The target is a bacterial protein containing a polymerase beta nucleotidyltransferase domain, and the sequence here may be just one domain of it. Its binding site combines two largely hydrophobic helical patches with acidic residues on the strands and a loop.

Target sequence: MSEFLSTLPEEFQKDIYSAIEILKNAGCKEIFIFGSLVTGTYREDSDIDIAIKGCLPENYFALLGKLMTTLSRPVDLINLDREDPFSQYLEKEGDLYRVS

The binder is a nanobody that starts as: QVQLQESGGGLVQAGGSLRLSCAASGRGVTFMWMGWYRQAPGKEREFVATIENVWDMNYADSVKGRFTISRDNAKNTVYLQMNSLKPEDTAVYYCAAWQHKTKDNHSPQIMSNYWGQGTQVTVSS

Backbone model:
Amino acid sequence: MSEFLSTLPEEFQKDIYSAIEILKNAGCKEIFIFGSLVTGTYREDSDIDIAIKGCLPENYFALLGKLMTTLSRPVDLINLDREDPFSQYLEKEGDLYRVS
Amino acid sequence: QVQLQESGGGLVQAGGSLRLSCAASGRGVTFMWMGWYRQAPGKEREFVATIENVWDMNYADSVKGRFTISRDNAKNTVYLQMNSLKPEDTAVYYCAAWQHKTKDNHSPQIMSNYWGQGTQVTVSS
Repeated sequence: MSEFLSTLPEEFQKDIYSAIEILKNAGCKEIFIFGSLVTGTYREDSDIDIAIKGCLPENYFALLGKLMTTLSRPVDLINLDREDPFSQYLEKEGDLYRVS
Repeated sequence: QVQLQESGGGLVQAGGSLRLSCAASGRGVTFMWMGWYRQAPGKEREFVATIENVWDMNYADSVKGRFTISRDNAKNTVYLQMNSLKPEDTAVYYCAAWQHKTKDNHSPQIMSNYWGQGTQVTVSS
């Protein structure tokens, strides 16, 4: 377990590890978290914000649905390979923390 | 707060058609993506179709060519036209939506996730 992840509440840790397992089993090459968990501004009801690279684009909504039904809290899933303005912002200036 | 209300489910014979609707309501309703998932008894919820506000419509392989997703942005409503229905399509169909929340300029808003309550579709042999 990374030292950073071990500082988070147990339920966040369980959700993050579940997400990593789902995404790696689907073949995603790089998995990141970002947002309030990384900046330390999270609350008990905060979302899990996840970014990915190296995943088949046709699997995106299937993976999102599986995460939404498996994790104990809301999840946002950003495919960095889309190169939309938000993905470019995250890569350039965002606080991405690689978890896999 | 955003609320999603599905309608149009029911009982239909194999080979038949149904059209599902999902109306979104609430303050500041603006969606980038809306879509449909379904859950058969004893199975995991699975992806069916999504639509973005551009050219992107995505379908699960099991429904390609039979189902068509569309939207009416003036009504904040998404539709799923289901043709050539099979008993294997029997499930509760859930509407889903993802939108950006408005935030300050230094932290672009991340999508919020919403589920509807579901509408039953039953396809008899």

All structures and binding outcomes here are computed, and none has been checked by experiment. At the outset, binder W33, F47, T50, N58 and W98 gather around target F61. The nanobody's third binding loop, CDR3, also reaches target M68, D76, F86 and Y89. Each variant is made from the working design, the best so far, and compared with it.

What does Q109->R in CDR3 do? It is predicted to improve binding. The glutamine has no stable partner, whereas the arginine forms a salt bridge with target D76 and lies against target F86. A long, positive side chain plausibly suits a spot with an acid near an aromatic ring. Binder M111 also gains contact with target D76, while binder P108 leaves F86. The mutation is kept.

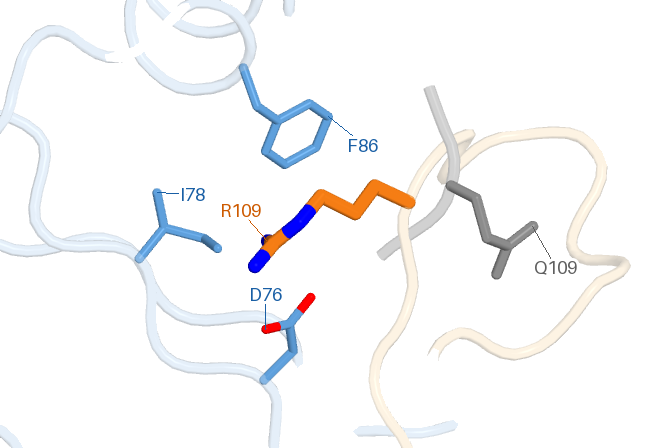
Q109->R beside target D76, I78 and F86, with the old side chain gray, the new one orange and target residues blue. The close-ups each come from a single predicted structure, whose polar contacts are dashed; a bond that most other predictions lack is treated as absent in the text.

How does W33->V in the first binding loop, CDR1, fare? Computed binding goes down sharply. The tryptophan rests against target F61, and with valine the nanobody cannot be placed reliably. That leaves it unclear whether the trouble is the missing ring or the branched shape of valine. The working design retains W33.

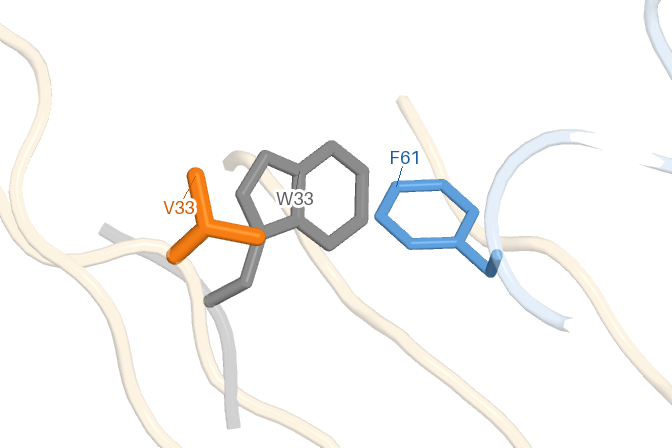
W33->V next to target F61.

What follows from M111->R in CDR3? The predicted effect is positive. The side chain trades contact with target D76 for contact with target P74, and the nanobody repositions. Binder K103 now meets target Y89, and the backbone of binder S112 hydrogen-bonds to target D47. These gains may outweigh the close approach of two positive residues, binder R109 and target R43. R111 is carried forward.

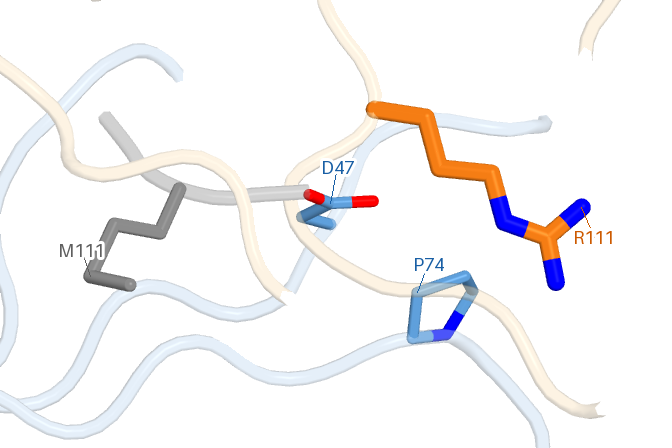
M111->R near target D47 and P74, with the old binder laid onto the new pose.

And T102->P, in the same loop? This variant is less likely to bind, by the model. Threonine only grazes target F86, and proline has no lasting contact, though binder W98 picks up target D76. With so little lost directly, the cost may lie in how proline restricts the loop's backbone. T102 stays.

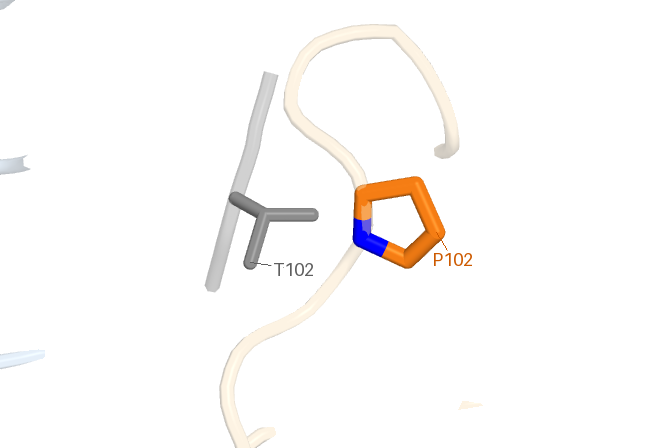
T102->P, with the old binder overlaid on the new pose and no target residue near enough to draw.

What happens with W33->A + N58->Y + P108->Y, one mutation in each binding loop? The combination is computed to be favorable. Position 33 gives up target F61, while Y58 touches that ring as the asparagine did. Position 108 loses its contact with target S36, and binder Y37 gains one with target M68. No single mutation can take the credit, but a large ring at position 33 is evidently dispensable in this setting. All three join the working design.

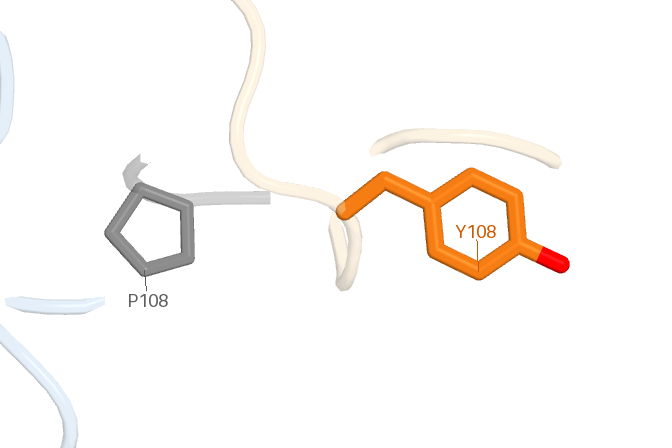
P108->Y, with the old binder laid onto the new pose and no target residue within drawing range.

How does the interface respond to S112->D in CDR3? Computed binding goes down. Serine hydrogen-bonds to target D47 and sits against target D76, whereas aspartate merely brushes target P74. The salt bridge from binder K101 to target D47 also disappears. A negative charge is probably unwelcome between two acids, where a small neutral hydroxyl fits comfortably. The serine is retained.

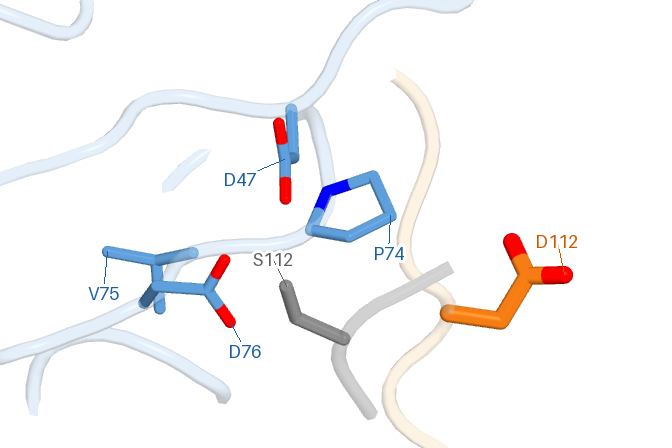
S112->D among target D47, P74, V75 and D76.

What about H100->R, also in CDR3? Predicted binding is about unchanged. Histidine hydrogen-bonds to target D76 and lies against target I78, and arginine holds neither contact. Neighboring binder K101 loses its salt bridge to target D47 and its packing against D49, but gains contact with target D76, which may partly compensate. With no clear advantage, the variant is set aside.

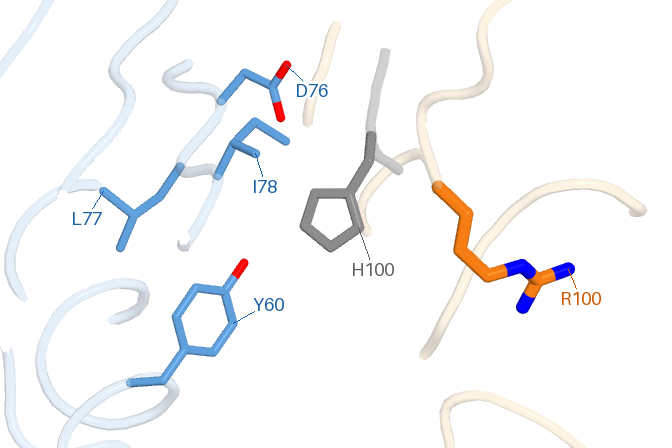
H100->R with target Y60, D76, L77 and I78.

Where does A96->V, at the base of CDR3, lead? It is predicted to impair binding severely. Alanine lightly touches target M68, while valine makes no steady contact and the nanobody shifts. Binder Y37 leaves target M68 and binder H100 leaves target D76 and I78. New contacts, including a salt bridge from binder E52 to target R82, do not rescue it. There may be too little room here for a branched side chain, and A96 stays.

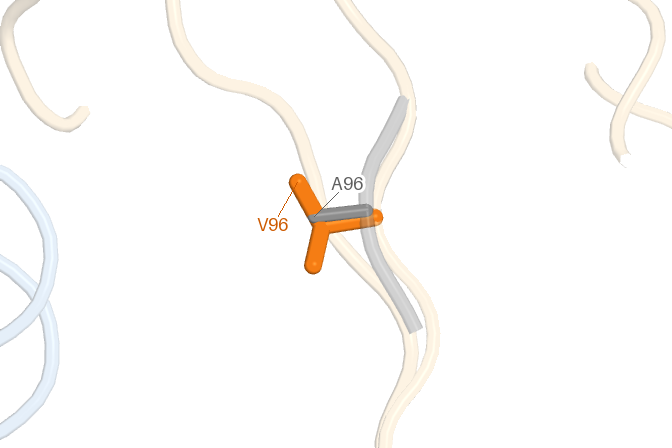
A96->V, with the old binder superimposed on the new pose and no target residue close enough to show.

What comes of K103->L in CDR3? Computed binding goes up. Lysine contacts target Y89, whereas leucine nestles against target P85, F86 and Y89 together. A proline and two aromatic rings offer a largely nonpolar surface, which likely suits a compact hydrocarbon better than a flexible chain with a charged tip. L103 enters the working design.

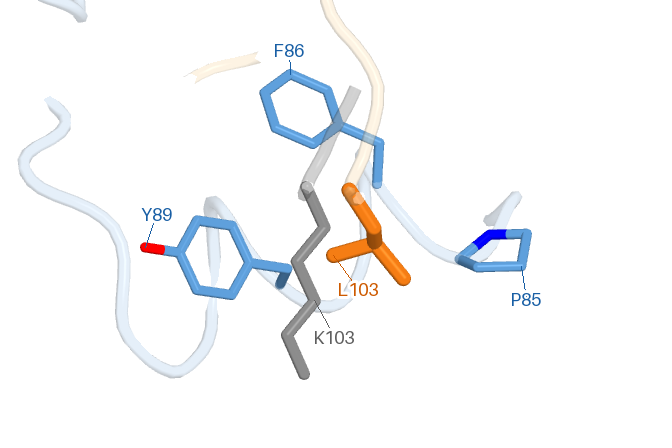
K103->L beside target P85, F86 and Y89.

How does H100->Y compare with the working design? The predicted effect is strongly negative. Tyrosine keeps neither of the histidine's contacts with target D76 and I78, the nanobody moves, and binder K101 loses target F34 and its salt bridge to target D47. Arginine gives up the same histidine contacts at no clear cost, so their loss alone is not the explanation. Perhaps the larger rigid ring forces a rearrangement that a flexible chain avoids. H100 remains.

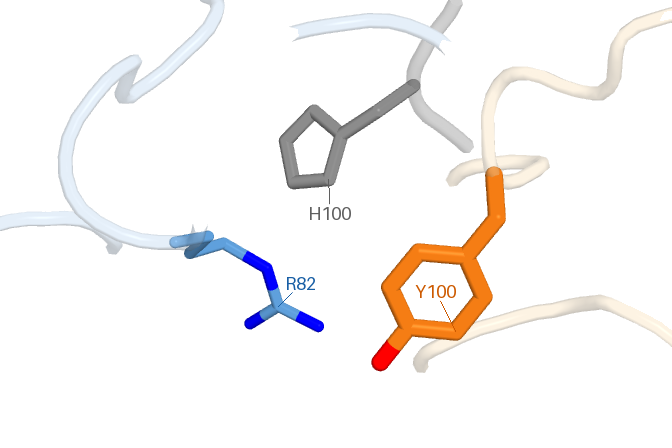
H100->Y with target R82, the old binder laid onto the new pose.

What does the CDR3 combination W98->L + Q99->E + H100->G bring? This variant is far less likely to bind, by the model. Beforehand, W98 lies against target F61 and L64, Q99 skims target D76, and H100 engages target D76 and I78. Afterward, no dependable binding arrangement emerges. Lost aromatic surface, an acid near an acid and a looser backbone could each contribute, but their effects cannot be separated. None is kept.

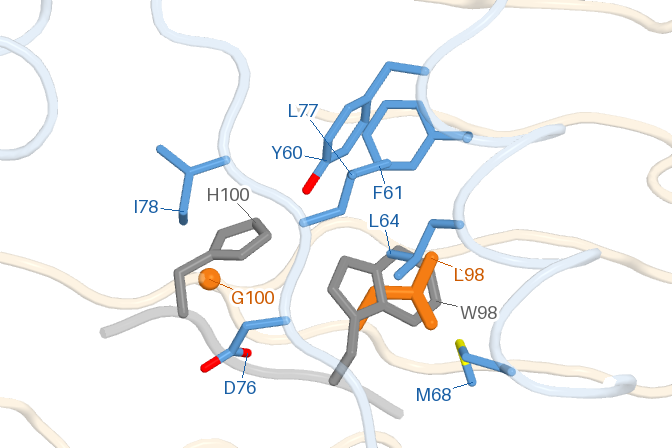
W98->L + H100->G with target Y60, F61, L64, M68, D76, L77 and I78.

What is the effect of T50->R in the second binding loop, CDR2? It is computed to be highly unfavorable. Threonine belongs to the cluster around target F61, and with arginine the model finds no convincing complex. A long, charged side chain probably cannot be accommodated so close to that nonpolar ring. The working design keeps T50.

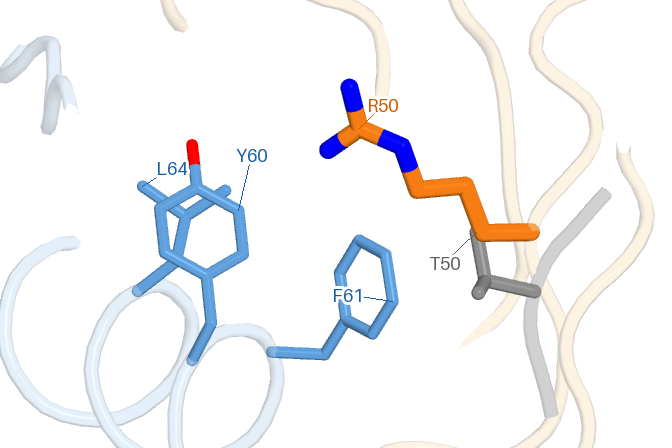
T50->R near target Y60, F61 and L64.

How does T102->E in CDR3 turn out? It is predicted to impair binding. Glutamate grazes target F86 just as threonine does, so the visible changes lie elsewhere: binder Y37, K101 and H106 lose contact with target M68, F34 and F86, respectively. This suggests a disturbance in how the loop presents its other side chains. The mutation is dropped.

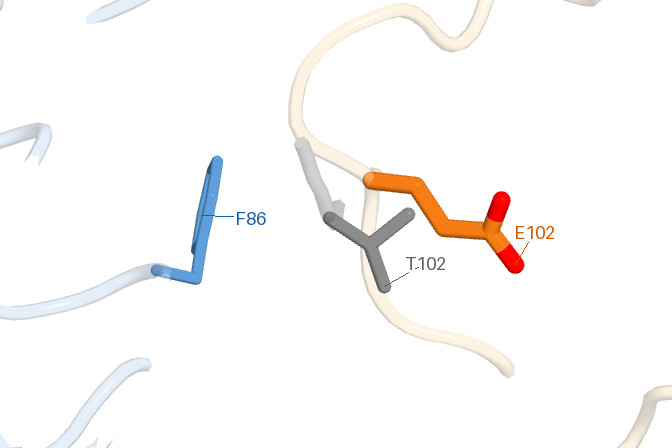
T102->E next to target F86.

And a hydrophobic residue at that position, T102->L? The predicted effect is negative. Leucine makes fuller contact with target F86, and binder N113 gains packing against target V75. However, binder K101 loses target F34 and F86, and binder Y37 loses target M68. The local gain seems to come at other residues' expense. Threonine stays, perhaps favored over proline, glutamate and leucine because it supports the loop's shape.

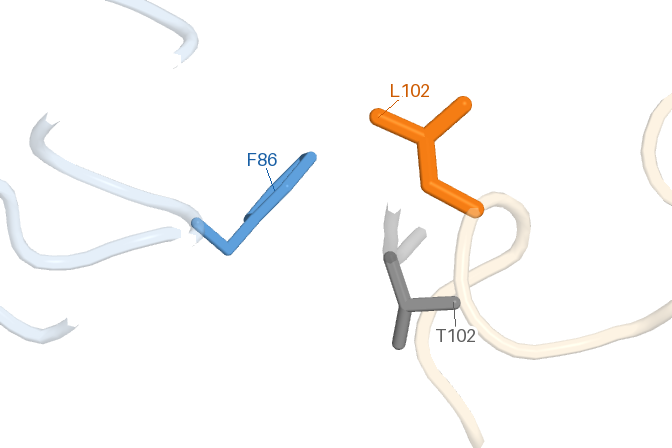
T102->L next to target F86.

What does A96->I do at the base of CDR3? Computed binding goes down steeply. In place of a complex where alanine just reaches target M68, there is no trustworthy placement of the nanobody. Isoleucine, like valine, is bulkier than alanine and branches close to the backbone, which strengthens the inference that space here is tight. Alanine is retained.

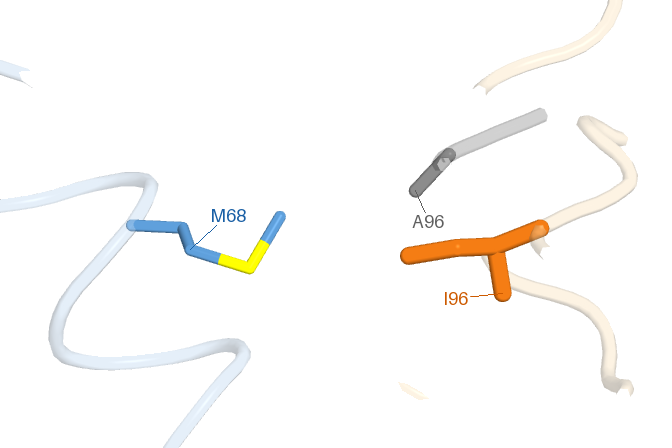
A96->I beside target M68.

How does K101->T + T102->P + H106->G fare, all within CDR3? It is computed to be very unfavorable. K101 forms salt bridges with target D47 and D49, lies against target F34 and F86, and has a backbone hydrogen bond to target D76. T102 brushes target F86, and H106 rests on target F86 and Y89. None of the replacements holds a stable contact, and the nanobody shifts. Stripping this network is a plausible cause, although the blame cannot be apportioned and proline is already unfavorable alone. The variant is discarded.

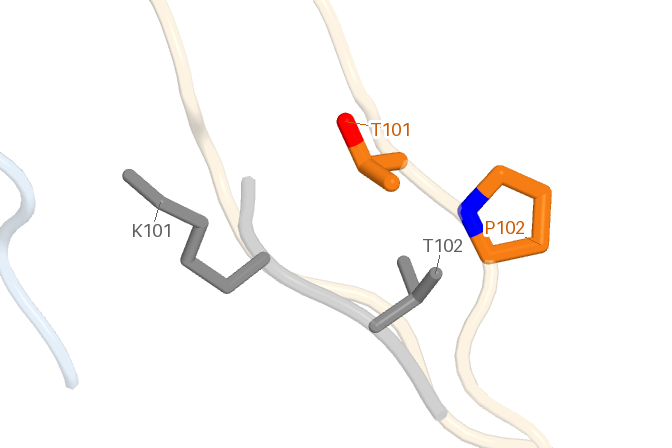
K101->T + T102->P, with the old binder overlaid on the new pose and no target residue near enough to draw.

What happens with Y58->N, which restores the starting residue in CDR2? The predicted effect is roughly neutral. Either side chain contacts target F61. Binder F47 gains target A62, while binder R45 and W115 lose target T69. Tyrosine thus appears to add little here, hinting that the earlier combined gain owes more to W33->A, P108->Y or both. The working design keeps Y58.

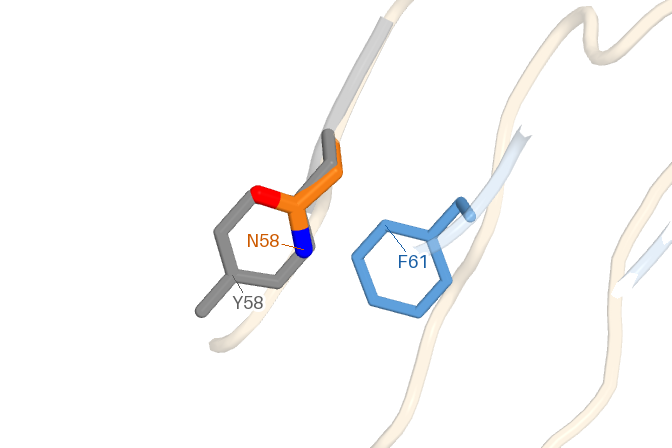
Y58->N beside target F61.

The best design overall carries W33->A + N58->Y + K103->L + P108->Y + Q109->R + M111->R. By the model, it is far more likely to bind than the starting nanobody, and its interface is predicted with confidence.

Its sequence is: QVQLQESGGGLVQAGGSLRLSCAASGRGVTFMAMGWYRQAPGKEREFVATIENVWDMYYADSVKGRFTISRDNAKNTVYLQMNSLKPEDTAVYYCAAWQHKTLDNHSYRIRSNYWGQGTQVTVSS

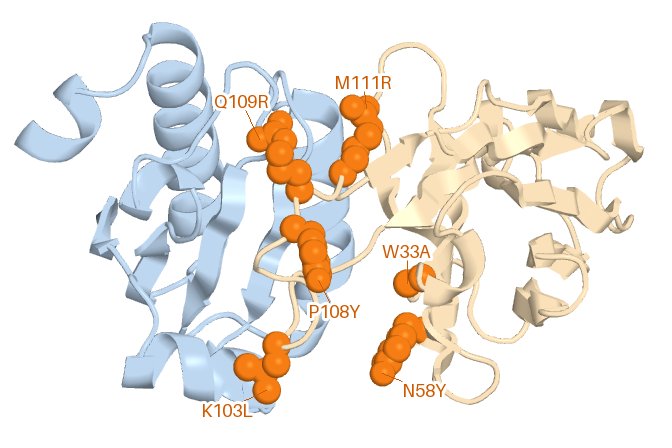
The whole final complex, with the target pale blue, the binder pale orange and side chains that differ from the start as orange spheres.

The predictions favor a binder that covers both hydrophobic patches and complements the acidic residues. Around target F61, L64 and M68, that means aromatic side chains at binder Y37, F47, W98 and W115, with small ones at T50 and A96. Binder position 58 accepts tyrosine or asparagine. On the patch formed by target P85, F86 and Y89, they favor nonpolar binder L103, accompanied by H106.

Facing target D47, D49 and D76, the favored arrangement is a positive binder K101 with hydrogen bonds from H100 and S112, although arginine is tolerated at position 100. Arginines at binder positions 109 and 111 each raise computed binding. They end up against target R43 and P74, however, so their value cannot be read simply as charge pairing.

The predictions argue against larger branched residues at binder position 96, arginine at 50, valine at 33, tyrosine at 100 and an acid at 112. They also favor leaving T102 in place and preserving the CDR3 side chains that reach the target, since even a residue with little contact of its own can affect how its neighbors meet the surface.